# A minibinder against a rhodanese-like domain

We start with a 79-residue minibinder, three helices and an acidic loop, set against a rhodanese-like domain-containing protein from Saprospirales.

Target sequence: MANKAEQCPVSRWQLLKGLLNNLSPEAFRQVIATQPGITVIDVRTAEEFAANHIDGAINIDYLALDFLDCIEKLDPQRTYLVYCRSGRRSVRAATLMRNGGFKAVYHLDGGYANWDGEIPLSS

Starting binder: QPPSEEELERRRKYAERFVILSKEVKELIKEGSSKSMRRIVFILMAMYLYEKVINGEDPDEDEDEDEDEAISELFLSLQ

A model of the two together, with the target as the first chain:
């Protein structure tokens, strides 16, 4: 990120990310562990999701034609954790949700690529 | 090295989606509401990533310093 950001143009992605509640992988795990049944949304493709994903996540593919329709069906009063592979898709997804009146949306900083551990959630 | 048939099918899938969403953006522009504009912006961001896939690029791998310019150009082309 540019160190002189107030006078330099920044990308839309960087601006959008800066407005989100970004969680480290450790903080993301803590939220999942302390709130069993919380909704975790994987916005990667169905193929990526089928290969591996955070246990218990649901897949709403950002690149699918019906992505926006799927998001609009969610209950905006609930809390959501959102991730993709590296953050590009999920920053945009989380931004859409925040701008659509979703009460609490958290983003996995660095995405699944930095997920670091496959310690399963106890349920 | 030429792309596999599977990769060519993947790129064609996203090219078809790109065309479909272009038509949706044009219809949303005609509506002109603030809700339509928010949807347009989001669709344009997705279409930018579709274009990367169509060109054989990884949509998540590059930092996109050009994204705002590319999105603006795409929006203008659909007006």
């Amino acid at each position: 990120m540019a160190n002189k950001a107030e006078q330099c143009p920044v990308s839309r992605w960087q601006l959008l990310k800066g407005l989100l509640n970004n969680l480290s992988p450790e903080a993301f795990r803590q939220v999942i562990a302390t709130q069993p049944g919380i909704t975790v949304i994987d916005v990667r493709t169905a193929e990526e999701f089928a290969a591996n994903h955070i246990d218990g996540a649901i897949n709403i593919d950002y690149l699918a034609l019906d992505f926006l329709d799927c998001i609009e069906k969610l209950d905006p009063q609930r809390t959501y954790l959102v991730y993709c592979r590296s953050g590009r898709r999920s920053v945009r997804a989380a931004t859409l949700m925040r701008n659509g009146g979703f009460k609490a949306v958290y983003h996995l900083d660095g995405g699944y690529a930095n997920w670091d551990g496959e310690i399963p959630l106890s349920s | 090295q030429p792309p596999s048939e599977e990769e060519l099918e993947r790129r064609r899938k996203y090219a078809e989606r790109f065309v479909i969403l272009s038509k949706e953006v044009k219809e949303l522009i005609k509506e002109g509401s603030s809700k339509s504009m928010r949807r347009i912006v989001f669709i344009l961001m997705a279409m930018y990533l579709y274009e990367k896939v169509i060109n054989g690029e990884d949509p998540d791998e590059d930092e996109d310093e050009d994204e705002d310019e590319a999105i603006s150009e795409l929006f203008l082309s659909l007006q």

The binder's helix 1 rests on the target's loop residues L63 and L65. Helix 2 crosses the target's Y62, F67, L68 and L96, while the acidic loop and helix 3 face the target's arginines R12, R85, R88, R89 and R92.

Every structure and binding outcome here is computed, and none is measured. Mutations are always in the binder, and each mutant is built on and compared with the best design so far, which we call the reference.

## Helices 1 and 2 along the target's Y62–L65 loop

We begin with F42T and Y50T. F42 lies against the target's Y62, F67, L68, R92 and L96, while Y50 packs on L63 and hydrogen-bonds to its backbone. The model suggests that the pair leaves affinity lower than before. T42 keeps part of its patch, but T50 hardly reaches L63, and the binder's Y14 and R17 also let go of it. That loosening may be the cost, though we cannot separate the mutations.

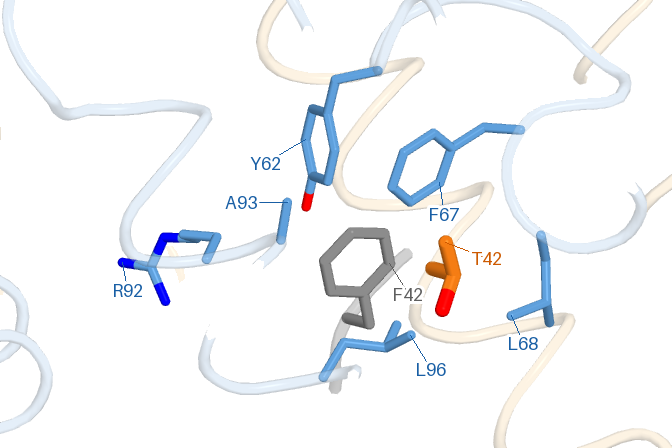
F42T beside the target's Y62, F67, L68, R92 and L96, with the old side chain gray, the new one orange and target residues blue. These views use one predicted model apiece and draw its polar contacts as dashes; the description keeps to bonds found in a majority of the models.

Next come R17Y and P59S. R17 hydrogen-bonds to the target's L63 backbone and leans on L65, while P59 only grazes R88. With both mutations present, the binder's hold is predicted to loosen sharply. No reliable pose emerges, so we have no contacts to explain the drop.

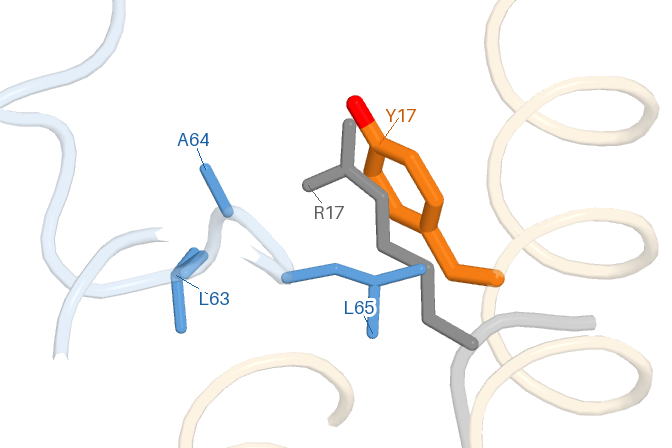
R17Y with the target's L63, A64 and L65.

Now take A46Q, in helix 2, where the alanine packs against the target's Y62. Note the prediction: it greatly improves affinity, and this mutant becomes the reference. Q46 hydrogen-bonds to the target's backbone at Y62 and A64, and the binder's K13 gains a salt bridge to E47. Glutamine probably has the reach to satisfy backbone groups that a methyl cannot.

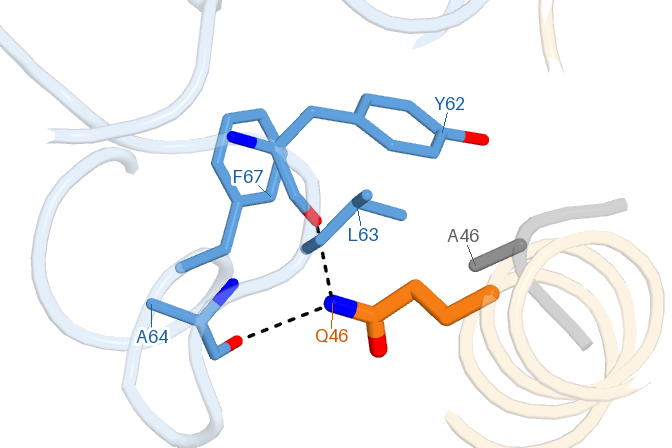
A46Q with the target's Y62, L63, A64 and F67.

One turn along is L49Q. The leucine sits against the target's Y62, L63 and R88. So, mutant versus reference: the mutant is expected to bind more weakly. Q49 only brushes those residues, suggesting that this spot wants nonpolar bulk more than an amide.

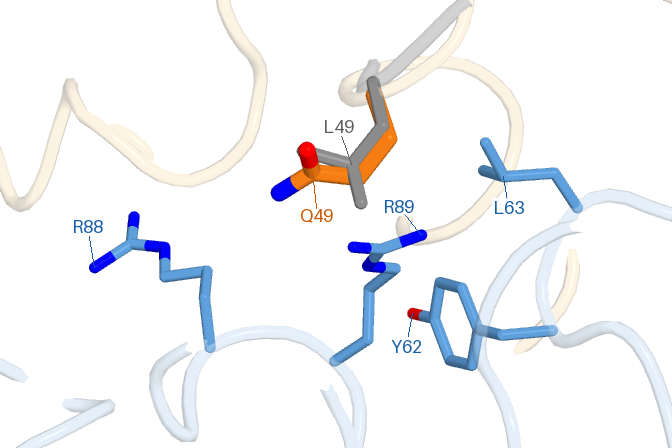
L49Q with the target's Y62, L63, R88 and R89.

L49V replaces the same leucine, together with K13Y at the lysine that pairs with the target's E47. Following these mutations, the binder is predicted to bind more weakly. V49 packs only on L63, Y13 finds no steady partner, and the binder's R17 loses its backbone bond. Shorter reach, the missing charge or both could be responsible.

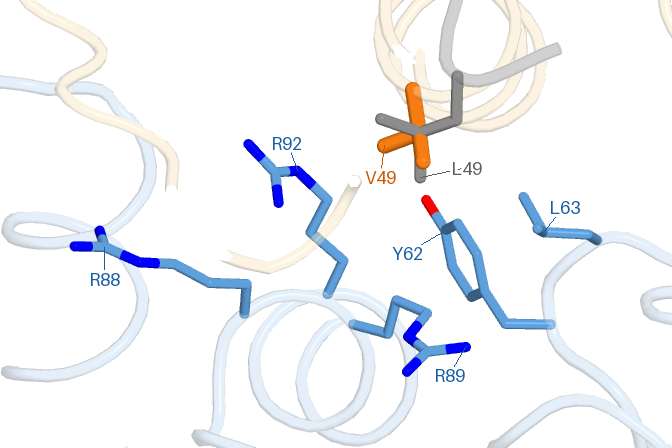
L49V with the target's Y62, L63, R88, R89 and R92.

Then we have R39H and Q46N. R39 packs on the target's L68 and forms salt bridges with D69 and E72, while Q46 bonds to the Y62 and A64 backbone. The computed binding verdict: much worsened. H39 keeps only the L68 contact, N46 loses the backbone bonds, and the pose shifts. Asparagine may be a methylene too short, but the lost salt bridges could matter too.

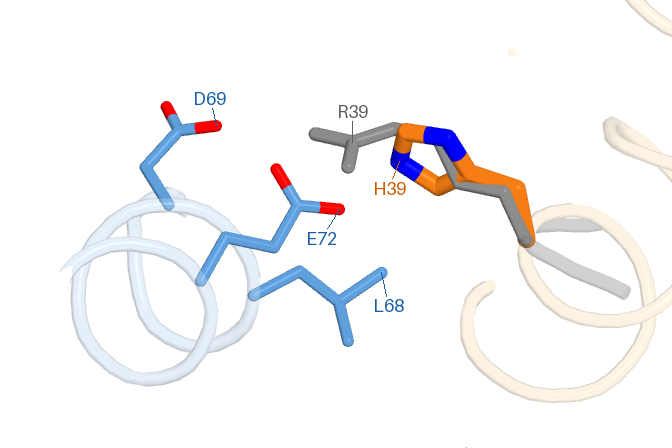
R39H with the target's L68, D69 and E72.

## The acidic loop and the patch around the target's L68

Consider R17N with D58V. R17 bonds to the target's L63 backbone and touches L65, and D58 pairs with R85. The model suggests that these leave affinity far lower. N17 retains only the L65 contact, V58 has no lasting partner, and the binder moves. Both polar links probably help hold it in register.

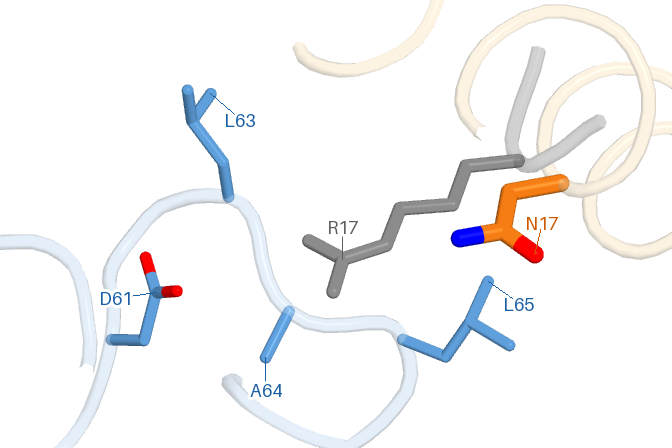
R17N with the target's D61, L63, A64 and L65.

We turn to F42L and D62E. In the reference, F42 covers the target's Y62, F67, L68 and L96, and the binder's D62 makes a hydrogen bond to R88 through its own backbone. Given this pair, we expect the hold to loosen. L42 gives up Y62 and F67, and E62 merely skims W13 and R88. Keeping the negative charge does not preserve the backbone bond, whose loss may contribute.

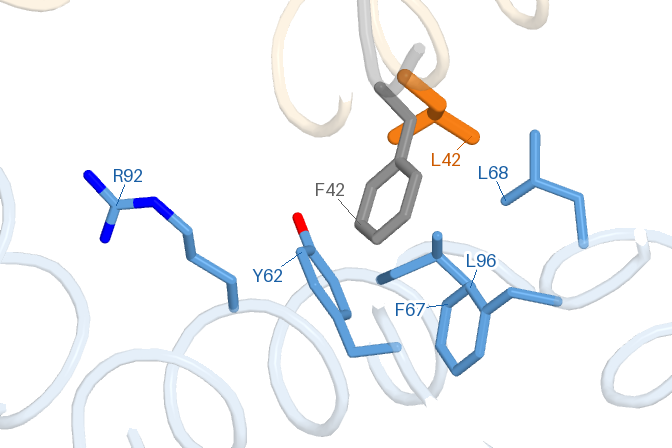
F42L with the target's Y62, F67, L68, R92 and L96.

F42W changes that same phenylalanine, on its own. The prediction here is that it weakens affinity. W42 packs on the target's F67 and L68 but loses Y62 and L96, and the binder's Q46 loses its bond to A64. The larger ring seems to disturb the seating of helix 2.

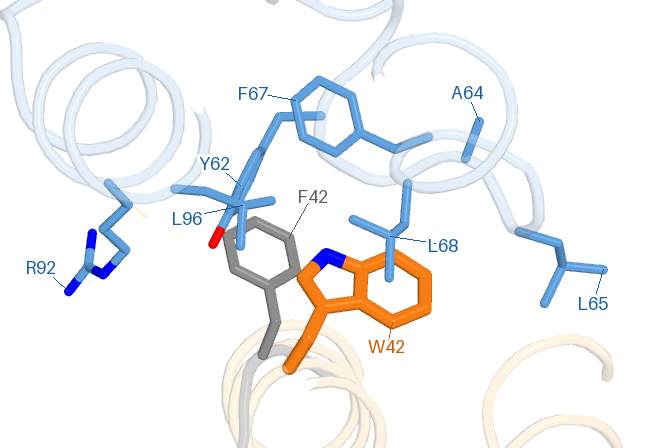
F42W with the target's Y62, A64, F67, L68 and L96.

Now for R39T and E67S. R39 rests on the target's L68 and pairs with D69 and E72, while the binder's E67 pairs with R92. Against the reference, this mutant is modelled as the weaker binder. Both short, neutral replacements make only glancing contact, so lost charge pairing is a plausible cause.

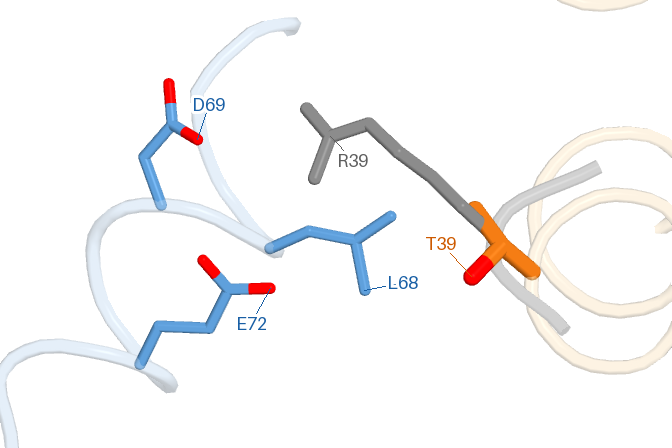
R39T with the target's L68, D69 and E72.

E67W replaces that partner of the target's R92 and nothing else. Following this mutation, predicted binding is weaker. W67 does pack on R92, but an aromatic ring apparently does not make up for the salt bridge.

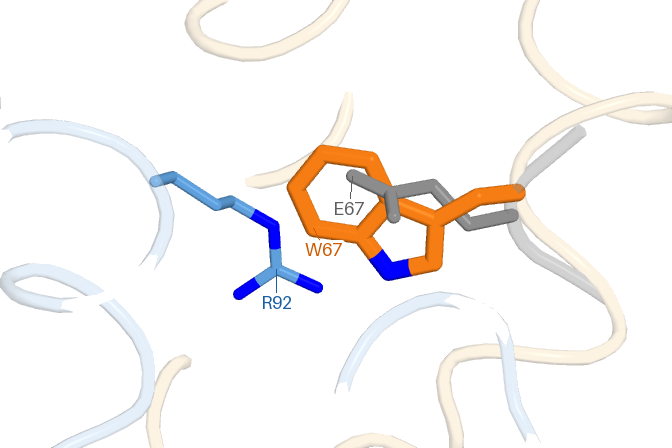
E67W with the target's R92.

Next are Y48N and D62I. Y48 lightly touches the target's R88, to which the binder's D62 makes its backbone bond. The verdict on predicted binding: greatly worsened. N48 has no steady contact, I62 just grazes R88 and R92, and the binder's E67 loses its salt bridge. The loop may have rearranged, or Y48 may support the binder's own fold.

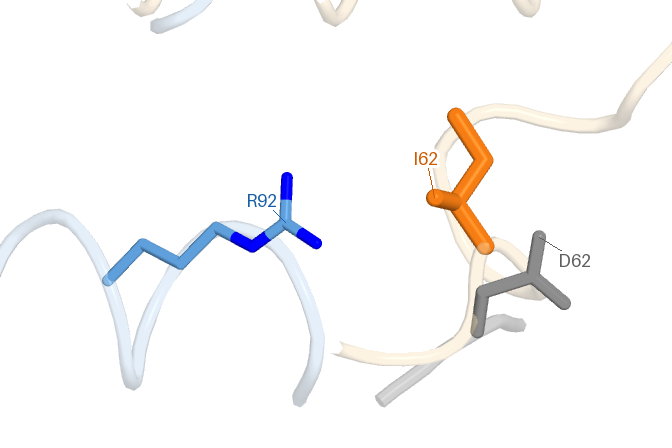
D62I near the target's R92, with the old binder laid onto the new pose.

F42T returns, now with D62V, again replacing the ring on the target's Y62, F67, L68 and L96 and the aspartate whose backbone meets R88. The model suggests that this leaves affinity higher, and it becomes the reference. T42 packs on L68 and L96, and V62 keeps the backbone bond. The binder's D60 and D64 gain hydrogen bonds to R88 and R12, and its L49 reaches R92. A better-seated loop may outweigh the lost ring, though neither mutation can claim the credit alone.

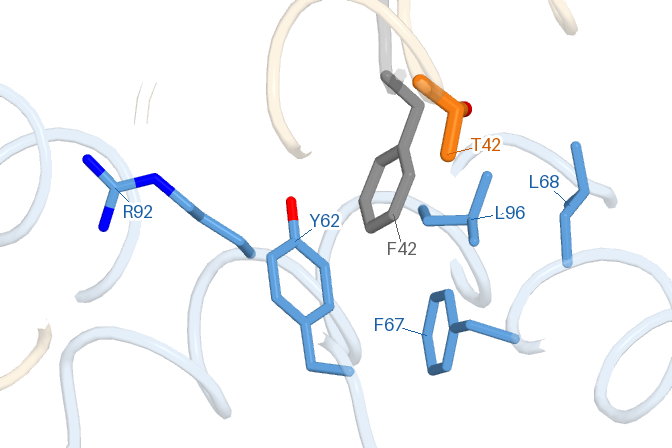
F42T with the target's Y62, F67, L68, R92 and L96.

## The target's arginines and the flanking helices

With T42, Q46 and V62 in place, we come to D58Y, at the aspartate paired with the target's R85. With this mutation, the hold is predicted to loosen greatly. Y58 finds no stable contact, the pose shifts, and the binder's R17, I20 and L21 lose contacts with L63 or L65. This salt bridge appears to position even distant parts of the binder.

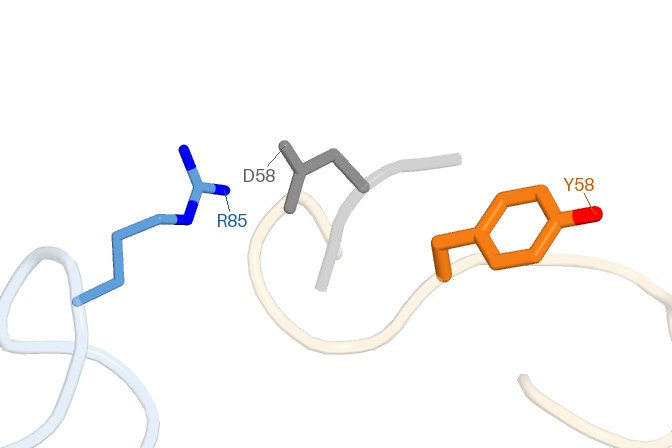
D58Y with the target's R85.

Then come R17Q and E67D. R17 engages the target's L63 backbone and L65, while the binder's E67 touches R12 and pairs with R92. Note the computed effect: the pair weakens affinity. Yet Q17 keeps the arginine's contacts, and D67 trades R12 for a salt bridge to R88. These local contacts explain little, though the binder's T42, L49 and D60 also lose contacts.

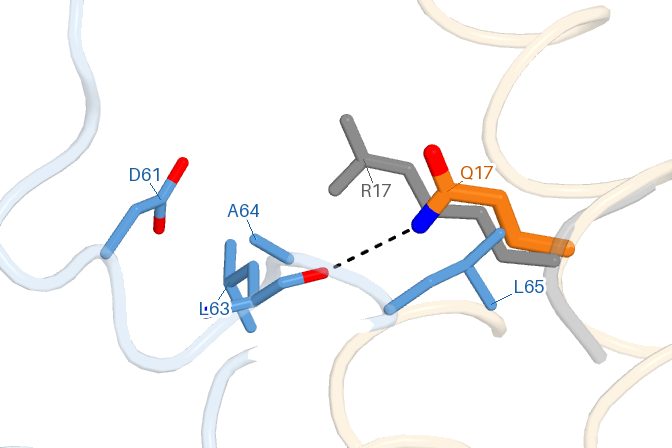
R17Q with the target's D61, L63, A64 and L65.

Now take L21F and M45R. L21 packs on the target's L65, and M45 on R92. So, mutant versus reference: the mutant is predicted to bind tighter, and it takes over as the reference. F21 stays on L65, perhaps covering it better, and the binder's K13 regains the salt bridge to E47 that it lost with F42T and D62V. R45 packs against the target's R12 despite their like charges, so the contacts do not clearly account for the gain.

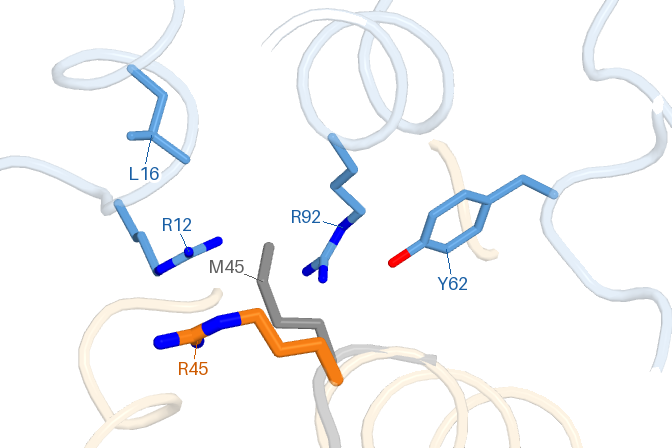
M45R with the target's R12, L16, Y62 and R92.

We move to Y50K and D68A. Y50 packs on the target's L63 and bonds to its backbone, and the binder's D68 pairs with R12. Following these mutations, the binder is expected to bind far more weakly. K50 scarcely meets L63, A68 has no steady partner, and the binder's Y14 and R17 release L63. That echoes the Y50T mutant and suggests that the tyrosine organizes this cluster, although the lost acid may also count.

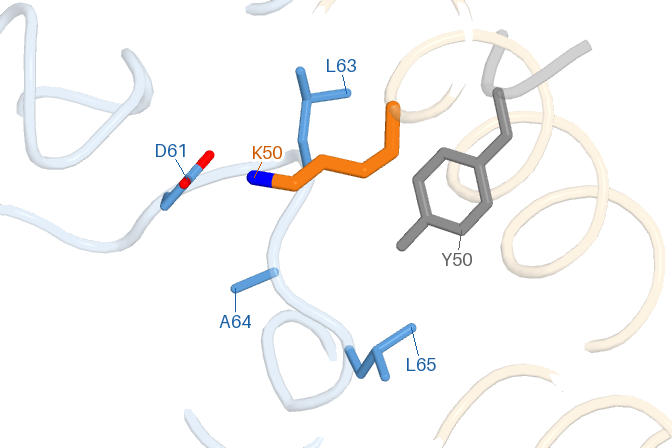
Y50K with the target's D61, L63, A64 and L65.

Consider D60E and E67D. D60 nestles into the target's R85–R89 segment, hydrogen-bonding to S86 and forming salt bridges with R85 and R89, while the binder's E67 pairs with R12 and R92. The modelled binding verdict: much worsened. E60 still makes hydrogen bonds but loses the R85 salt bridge, and D67 loses R12. Both charges are unchanged, so side-chain length is the likely issue.

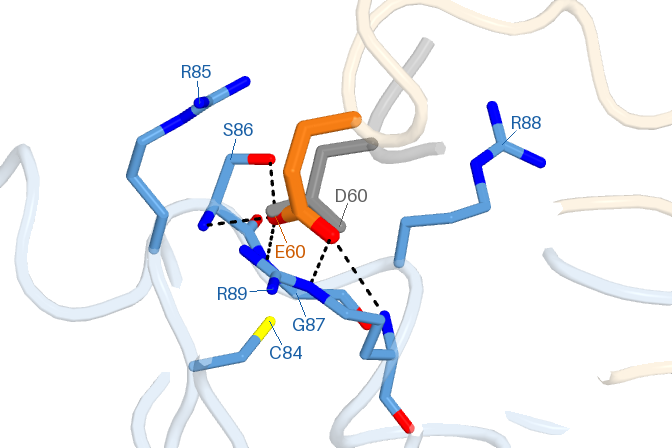
D60E with the target's C84, R85, S86, G87, R88 and R89.

## What this target wants

The best design overall carries L21F, F42T, M45R, A46Q and D62V. It is predicted to bind far better than the start, with a confidently modelled interface.

Final binder: QPPSEEELERRRKYAERFVIFSKEVKELIKEGSSKSMRRIVTILRQMYLYEKVINGEDPDEVEDEDEDEAISELFLSLQ

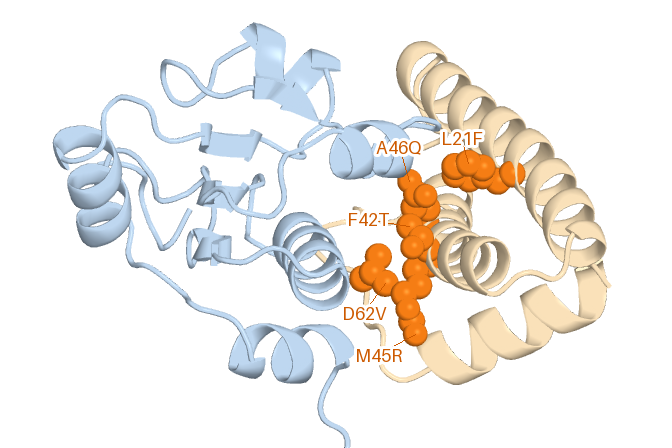
The whole final complex, with the target pale blue, the binder pale orange and side chains that differ from the start shown as orange spheres.

At the target's Y62–L65 loop, the predictions favor backbone hydrogen bonds surrounded by nonpolar packing. Glutamine at binder position 46 is the clearest gain, supported by R17, Y50 and a leucine at 49, with Y14, I20 and F21 covering the target's L63 and L65.

Facing the target's arginines, they favor acids of suitable length: aspartate at binder positions 58, 60 and 68, and glutamate at 67. The evidence is most direct at 58 and 67, each of which is mutated alone. The binder's R39 supplies the opposite charge for the target's D69. Its T42 with V62, and F21 with R45, are supported only as pairs.

The predictions argue against tryptophan at binder position 42, glutamine at 49, and aromatic rings in place of the acids at 58 or 67. Even swaps that keep the charge deserve caution, because this target seems to care where a charge lands.